A proline set between two histidines, in a loop just past the end of a helix, marks this site on a divalent cation tolerance protein from Halobacteria. Beside it runs another helix, rich in acidic side chains. The starting design was a 70-residue minibinder that faced this surface with its second and third helices and the loop between them.

Target sequence: MGRSTRSPNPKSKQTQLRRQVIATCHERCAGLFAVSAVSDSVPTVYITVPPADADVIAETLVDERLAACVNRLSTTSTYRWEGEIHHDDEIVLLAKTTDSAYDALVDRVESLHPHDVPCIERFDEADVLESFATWRAETVD

Starting binder sequence: GREELRRLLEELARLREAGAEPTRRELAEYRYGLFVYAKGEKASEKQRENAEKELRKAIEEAEERLREQQ

The two are predicted to dock like this:
């Protein structure tokens, strides 16, 4: 689990941000521009897999330290194939990783996945709890 | 086919018992090979081919480690 006991006190952090809004708004905006010029993205990778393959793929990613954790959600997909509408049961894997591990994660999933062209999509997180991002980075290779 | 995957799994297991301590990656490929073998006909061609390829690589590396122990 990615839950960290080092999480800052939410009230303290929230109060600190409110008190600094007037004094540091320009500073945070300037910092945001500087950060956007440097890759600091923390990706969540969205992967769909057949249910039978979900356990082995998720466990491999965590065991090999390519993802800090993987959330799994049951879903159905709807698509057109050969002129017909189809529905399949699938598992969505949400793999919490780092920018530096992303390419290796994708290569590994591609090798394990039963489909020739698996659904693997990267979402860069707009924001993430700082202690969770720290834990993720320490957990991934 | 399925018989080749079985042979590779058995050979890697034999090398481990002979003293070729597996790497973390090789343990993962062994477990994946077992998973693909258990799927039988439901395993995709891609999964079977990849499992066999990685097992052959693991066997070659394990044999090299055993030679280096002498």
């Amino acid at each position: 689990m990615g839950r960290s006991t080092r999480s800052p006190n939410p009230k303290s952090k929230q109060t600190q941000l409110r008190r600094q809004v007037i004094a540091t708004c320009h500073e945070r905006c300037a910092g945001l521009f500087a950060v956007s010029a440097v890759s600091d993205s923390v990706p969540t990778v969205y992967i769909t897999v057949p249910p039978a393959d979900a356990d082995v793929i998720a466990e491999t990613l965590v065991d090999e330290r390519l993802a800090a954790c993987v959330n799994r959600l049951s879903t159905t997909s709807t698509y057109r194939w050969e002129g017909e509408i189809h529905h399949d049961d699938e598992i969505v894997l949400l793999a919490k990783t780092t920018d530096s591990a992303y390419d290796a994660l994708v290569d590994r999933v591609e090798s394990l996945h039963p489909h020739d062209v698996p659904c693997i999509e990267r979402f860069d997180e707009a924001d993430v709890l700082e202690s969770f991002a720290t834990w993720r980075a320490e957990t991934v290779d | 086919g399925r018989e080749e995957l079985r042979r590779l799994l058995e050979e890697l297991a034999r090398l481990r018992e002979a003293g070729a301590e597996p790497t973390r990656r090789e343990l993962a490929e062994y477990r994946y090979g077992l998973f693909v073998y258990a799927k039988g006909e439901k395993a995709s061609e891609k999964q079977r081919e990849n499992a066999e390829k990685e097992l052959r690589k693991a066997i070659e590396e394990a044999e090299e480690r055993l030679r280096e122990q002498q």

All structures and effects on binding described here were computed rather than measured, and may be mistaken. Each trial made one or more swaps in the reference, meaning the best design up to that point, and was judged against it.

## Trial 1: R24Q and F35I

Both swaps fell in the binder's second helix. R24 hydrogen-bonded to the backbone of target D63, close to the like charge of target R65, while F35 rested against target D53 and V56.

Computed binding went down sharply, and the model could not place the variant with confidence. Glutamine has less reach than arginine, and isoleucine lacks phenylalanine's flat ring. Either loss could have mattered, and the trial did not separate them.

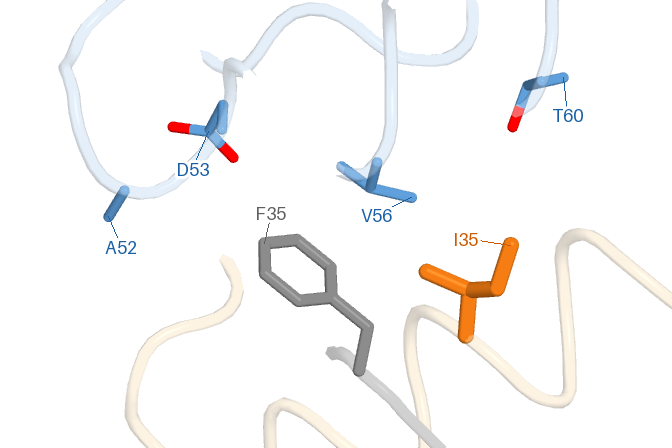
F35I near target A52, D53, V56 and T60, with the old side chain gray, the new one orange and the target's residues blue, as in all the close-ups. Each close-up shows one of several predicted models, with close polar atoms joined by dashes; the text follows the consensus of the predictions, so the two can differ.

## Trial 2: R24W

Binder R24 was now changed alone, exchanging the flexible, charged side chain that reached the backbone of target D63 for a bulky aromatic one.

The modelled interaction got weaker, again with no dependable binding position. Arginine's reach and hydrogen bond were probably worth more than any relief gained by removing its charge from beside target R65.

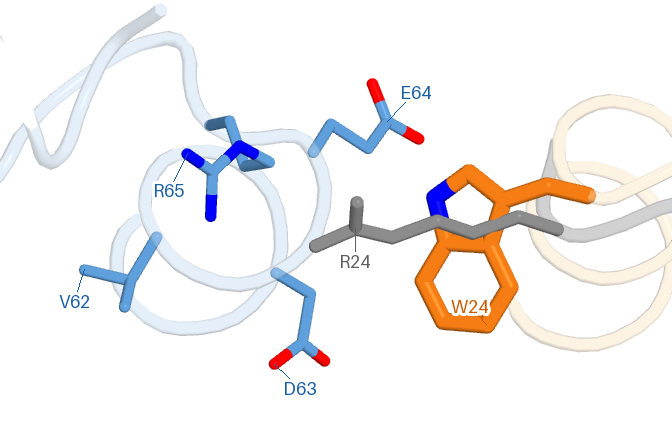
R24W beside target V62, D63, E64 and R65.

## Trial 3: E54W

E54, in the binder's third helix, had no lasting contact with the target. The swap put a tryptophan there.

Computed binding went up, and the variant became the reference. W54 lay against target S111 and L112, and binder F35 gained a contact with target A52, although binder E29 lost its salt bridge to target R108. The broad ring probably helped by covering nonpolar surface around L112 that glutamate had left unused.

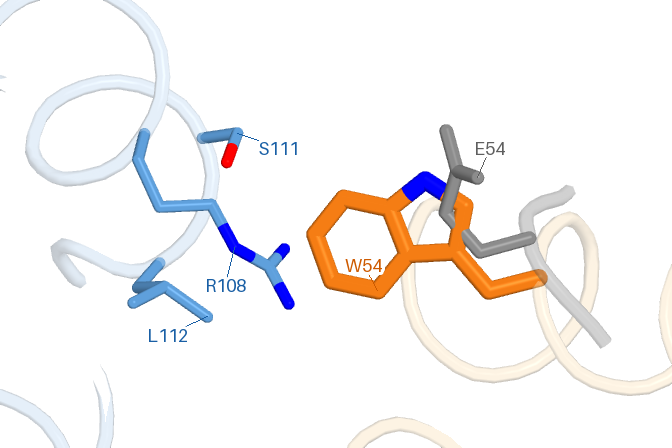
E54W with target R108, S111 and L112.

## Trial 4: K46E

Near the start of the binder's third helix, K46 hydrogen-bonded to the backbone of target E110, H113 and H115. The swap reversed its charge.

This weakened the modelled interaction. The binder adopted a different position, in which E46 made no consistent contact. Lysine's ammonium group can donate hydrogen bonds to the backbone carbonyls left exposed where a helix ends. Glutamate cannot, which likely explains the loss.

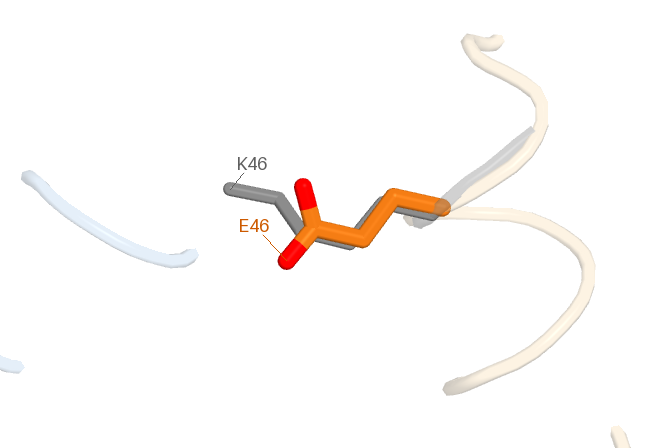
K46E, with the old binder laid onto the new pose and no target residue close enough to be drawn.

## Trial 5: E41D and W54D

Aspartate replaced both binder E41, a loop residue with no regular target contact, and W54, which lay against target S111 and L112.

Computed binding went down. D41 stayed out of the interface, and D54 only grazed target R108. Loss of the tryptophan's packing was the likelier cause, in keeping with trial 3, though the loop swap was not tested alone.

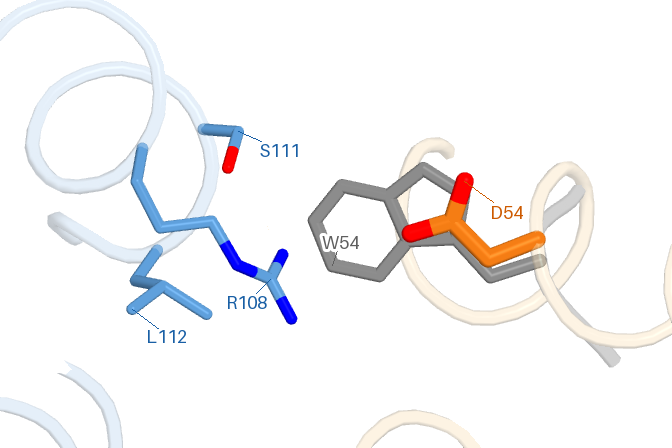
W54D with target R108, S111 and L112.

## Trial 6: F35H

Binder F35 sat against target A52, D53 and V56. Histidine put a smaller, more polar ring in its place.

The modelled interaction was about as strong as before, and the reference kept its phenylalanine. H35 still leaned on D53 and V56, and it added a hydrogen bond to D53 while losing touch with A52. The new bond may have offset the reduced packing, suggesting that either flat ring suited this partly polar patch.

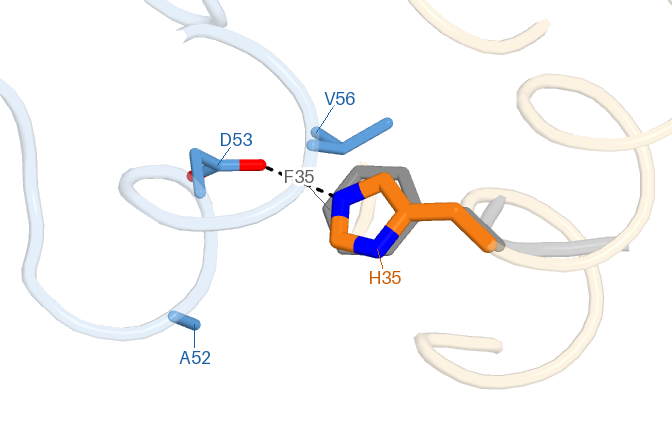
F35H against target A52, D53 and V56.

## Trial 7: R25V

R25, in the binder's second helix, held its positive charge close to that of target R108. The swap replaced it with a short, nonpolar valine.

Computed binding went down a long way. The binder shifted to another position, where V25 only brushed target V56, T60, R108 and L112. Removing an apparent repulsion was therefore not enough. Valine's poor fit in helices or its lack of a polar tip may have mattered, but the contacts did not explain so large a drop.

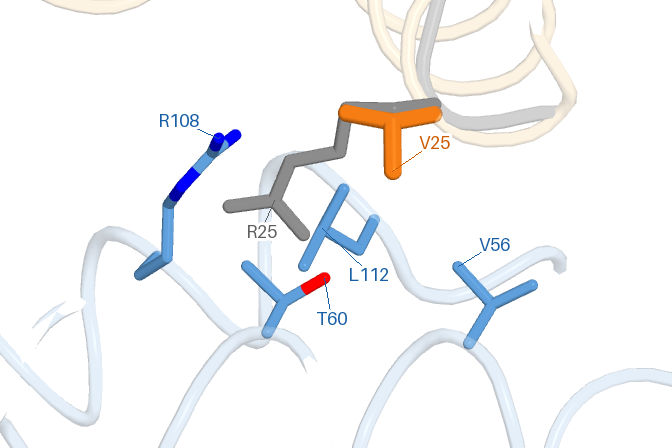
R25V near target V56, T60, R108 and L112, with the old binder laid onto the new pose.

## Trial 8: R31Q and Q47Y

R31, in the binder's second helix, formed a salt bridge with target D63. Q47, in the third, hydrogen-bonded to target D53 and the backbone of L112, and nestled against P114.

With both swapped, the modelled interaction got much weaker and no reliable complex emerged. Glutamine at 31 could not supply the charge for a salt bridge, and tyrosine at 47 may have been too bulky to reproduce the amide's hydrogen bonds. Their shares in the loss were unknown.

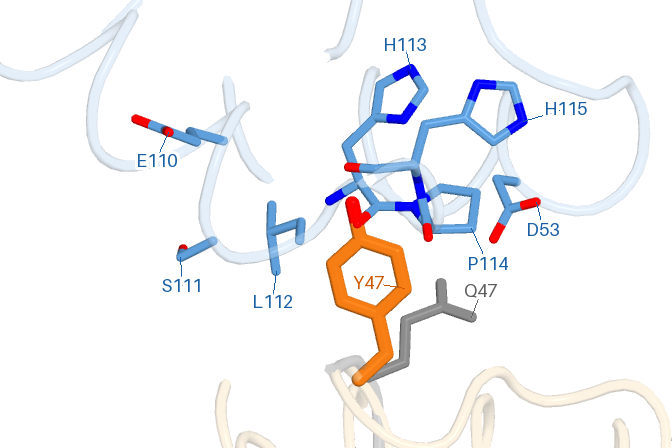
Q47Y near target D53, L112, H113 and P114, with the variant laid onto the earlier design's pose.

## Trial 9: K46N

Asparagine, a neutral hydrogen-bond donor, took the place of binder K46 and its bonds to the backbone of target E110, H113 and H115.

The result was a large fall in computed binding, with the binder's placement left uncertain. Together with K46E, this suggested that polarity alone was insufficient. The position seemed to need lysine's length, its positive charge or both.

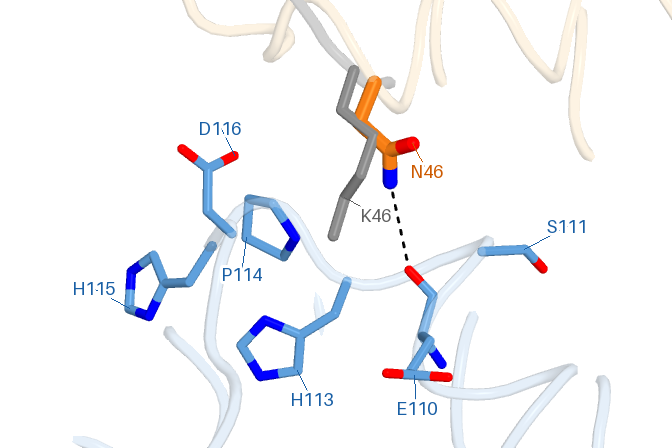
K46N with target E110, H113, P114 and H115.

## Trial 10: Q47V and N50I

Two amides in the binder's third helix became branched hydrocarbons. Q47 had bonded to target D53 and the L112 backbone while touching P114, and N50 had bonded to the backbone of target S111.

Computed binding went down steeply, and the model found no convincing way to dock the variant. Neither new side chain can form hydrogen bonds, so the target's polar groups may have been left without partners. The effect could not be assigned to one swap.

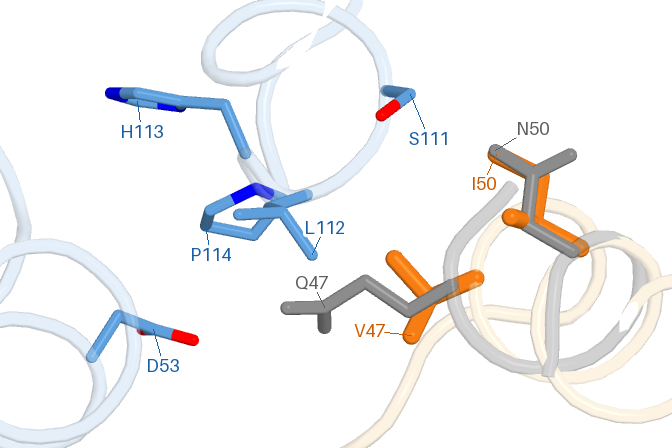
Q47V and N50I near target D53, S111, L112 and P114, with the variant laid onto the earlier design's pose.

## Trial 11: S44E

S44, in the loop before the binder's third helix, touched target P114 and hydrogen-bonded to its backbone. Glutamate brought extra length and a negative charge.

This single swap made the modelled interaction far weaker and left no trustworthy arrangement of the two chains. Serine's small hydroxyl probably suited the close approach to the proline, whereas a carboxylate needs more room and cannot donate to a backbone carbonyl.

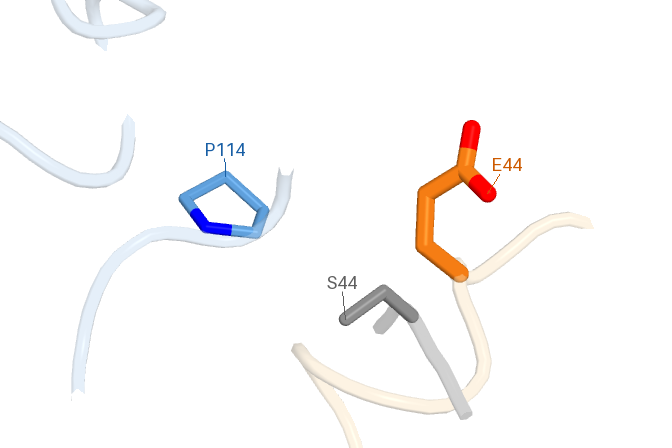
S44E beside target P114.

## Trial 12: R25Q and A28I

These swaps lay about a turn apart in the binder's second helix. R25 sat near the like-charged target R108, and A28 only just reached target E64 and R108.

Computed binding went up greatly, and this variant became the reference, with W54 retained. Q25 hydrogen-bonded to target E64, and I28 settled against D63 and E64. Binder R24 now also pressed against D63, and binder E29 regained its salt bridge to R108, though it lay near the like charge of E64.

Isoleucine plausibly filled space that alanine had left open, while glutamine removed a repulsion and, unlike valine, kept a long polar side chain. Neither was tested alone, so the credit belonged to the pair.

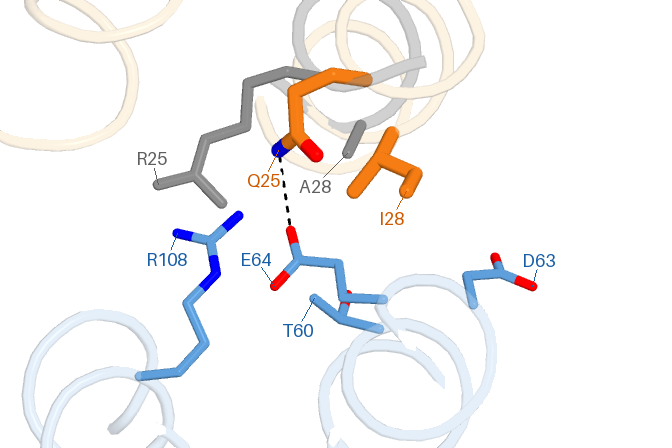
A28I and R25Q with target T60, D63, E64 and R108.

## Trial 13: R24L and E45P

Binder R24 both lay against target D63 and bonded to its backbone. E45, at the start of the binder's third helix, had no persistent target contact.

The modelled interaction got considerably weaker. L24 made only a glancing contact with D63, and P45 remained clear of the target. The lost arginine was the more likely cause, as in trial 2, although an effect of proline on the helix could not be excluded.

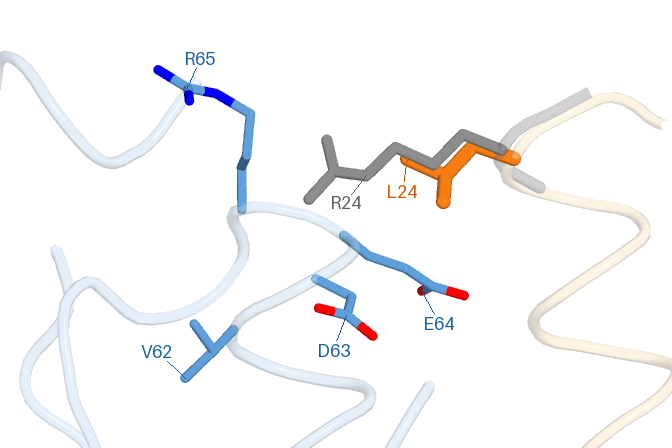
R24L beside target V62, D63, E64 and R65.

## Trial 14: S44A and Q47T

Both swaps shortened binder side chains facing the target's proline loop. S44 touched P114 and bonded to its backbone, while Q47 bonded to D53 and the L112 backbone and lay against H113 and P114.

Down went computed binding, by a wide margin, and the docking became unreliable. Alanine lacks serine's hydroxyl, and threonine was probably too short to span D53 and L112. Either change could have loosened the hold on the loop.

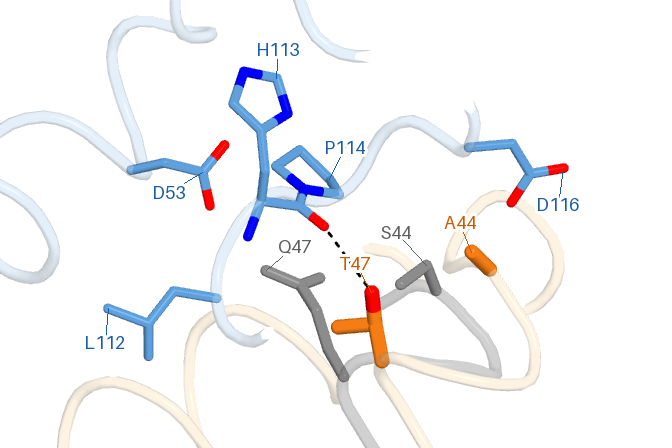
Q47T and S44A near target D53, L112, H113 and P114.

## Trial 15: R16W and Q47T

R16, in the binder's first helix, made no sustained target contact. Its swap accompanied another replacement of Q47, which linked target D53 to the stretch from L112 to P114.

The modelled interaction again got much weaker, with no well-defined complex. Since S44 was intact this time, suspicion fell on the shared Q47T swap, though tryptophan at 16 might have disturbed the binder itself.

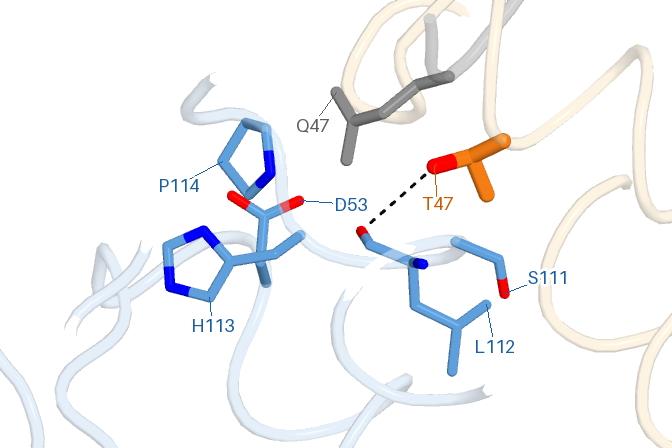
Q47T near target D53, S111, L112, H113 and P114.

## Trial 16: E45P and E49R

Neither of these glutamates in the binder's third helix had a stable contact with the target.

Computed binding stayed about level, and the reference was unchanged. P45 and R49 also kept out of the interface, although binder I28 lost its contact with target E64. Proline is often tolerated at the start of a helix, and its acceptance here strengthened the inference that R24L drove the loss in trial 13.

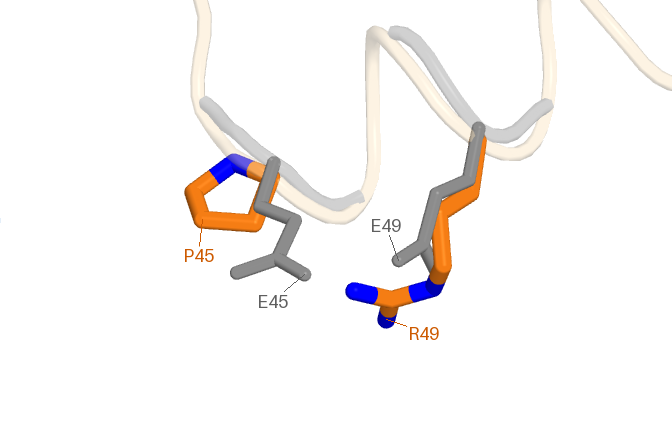
E45P and E49R, with no target residue close enough to be drawn.

## What the predictions favored

The best design came from trial 12 and carried R25Q, A28I and E54W. Its modelled interaction was far stronger than the starting design's, and its interface was predicted with confidence.

Final binder sequence: GREELRRLLEELARLREAGAEPTRQELIEYRYGLFVYAKGEKASEKQRENAEKWLRKAIEEAEERLREQQ

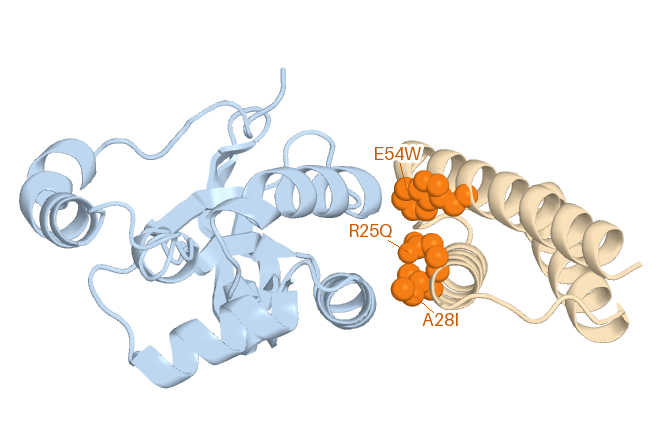
The whole final complex, with the target pale blue, the binder pale orange and the side chains that differ from the start as orange spheres.

Along the target's backbone from E110 to H115, the predictions favored precisely placed hydrogen-bond donors: a small hydroxyl at binder position 44, a long cationic side chain at 46, and amides at 47 and 50. Single swaps supported S44 and K46, while the evidence for Q47, and especially N50, came from combined swaps.

Beside these polar contacts, the models favored rings. A large one at binder 54 covered target R108, S111 and L112, and either phenylalanine or histidine at 35 served against target D53 and V56. Binder Y32, never varied, lay on target V56 and L112 and bonded to the L112 backbone.

Around target D63 and E64, the preferred binder had arginine at 24, together with a neutral amide at 25 and a bulkier hydrophobic side chain at 28. Salt bridges completed the interface, from binder R31 to target E59 and D63, binder K39 to target D53, and binder E29 to target R108, though none was tested in isolation.

The predictions argued against acidic residues at binder 44, 46 and 54, valine at 25, replacing R24, and shortening or stripping the polar side chains that reach the target's backbone. They left the most freedom at positions outside the interface, such as 45 and 49.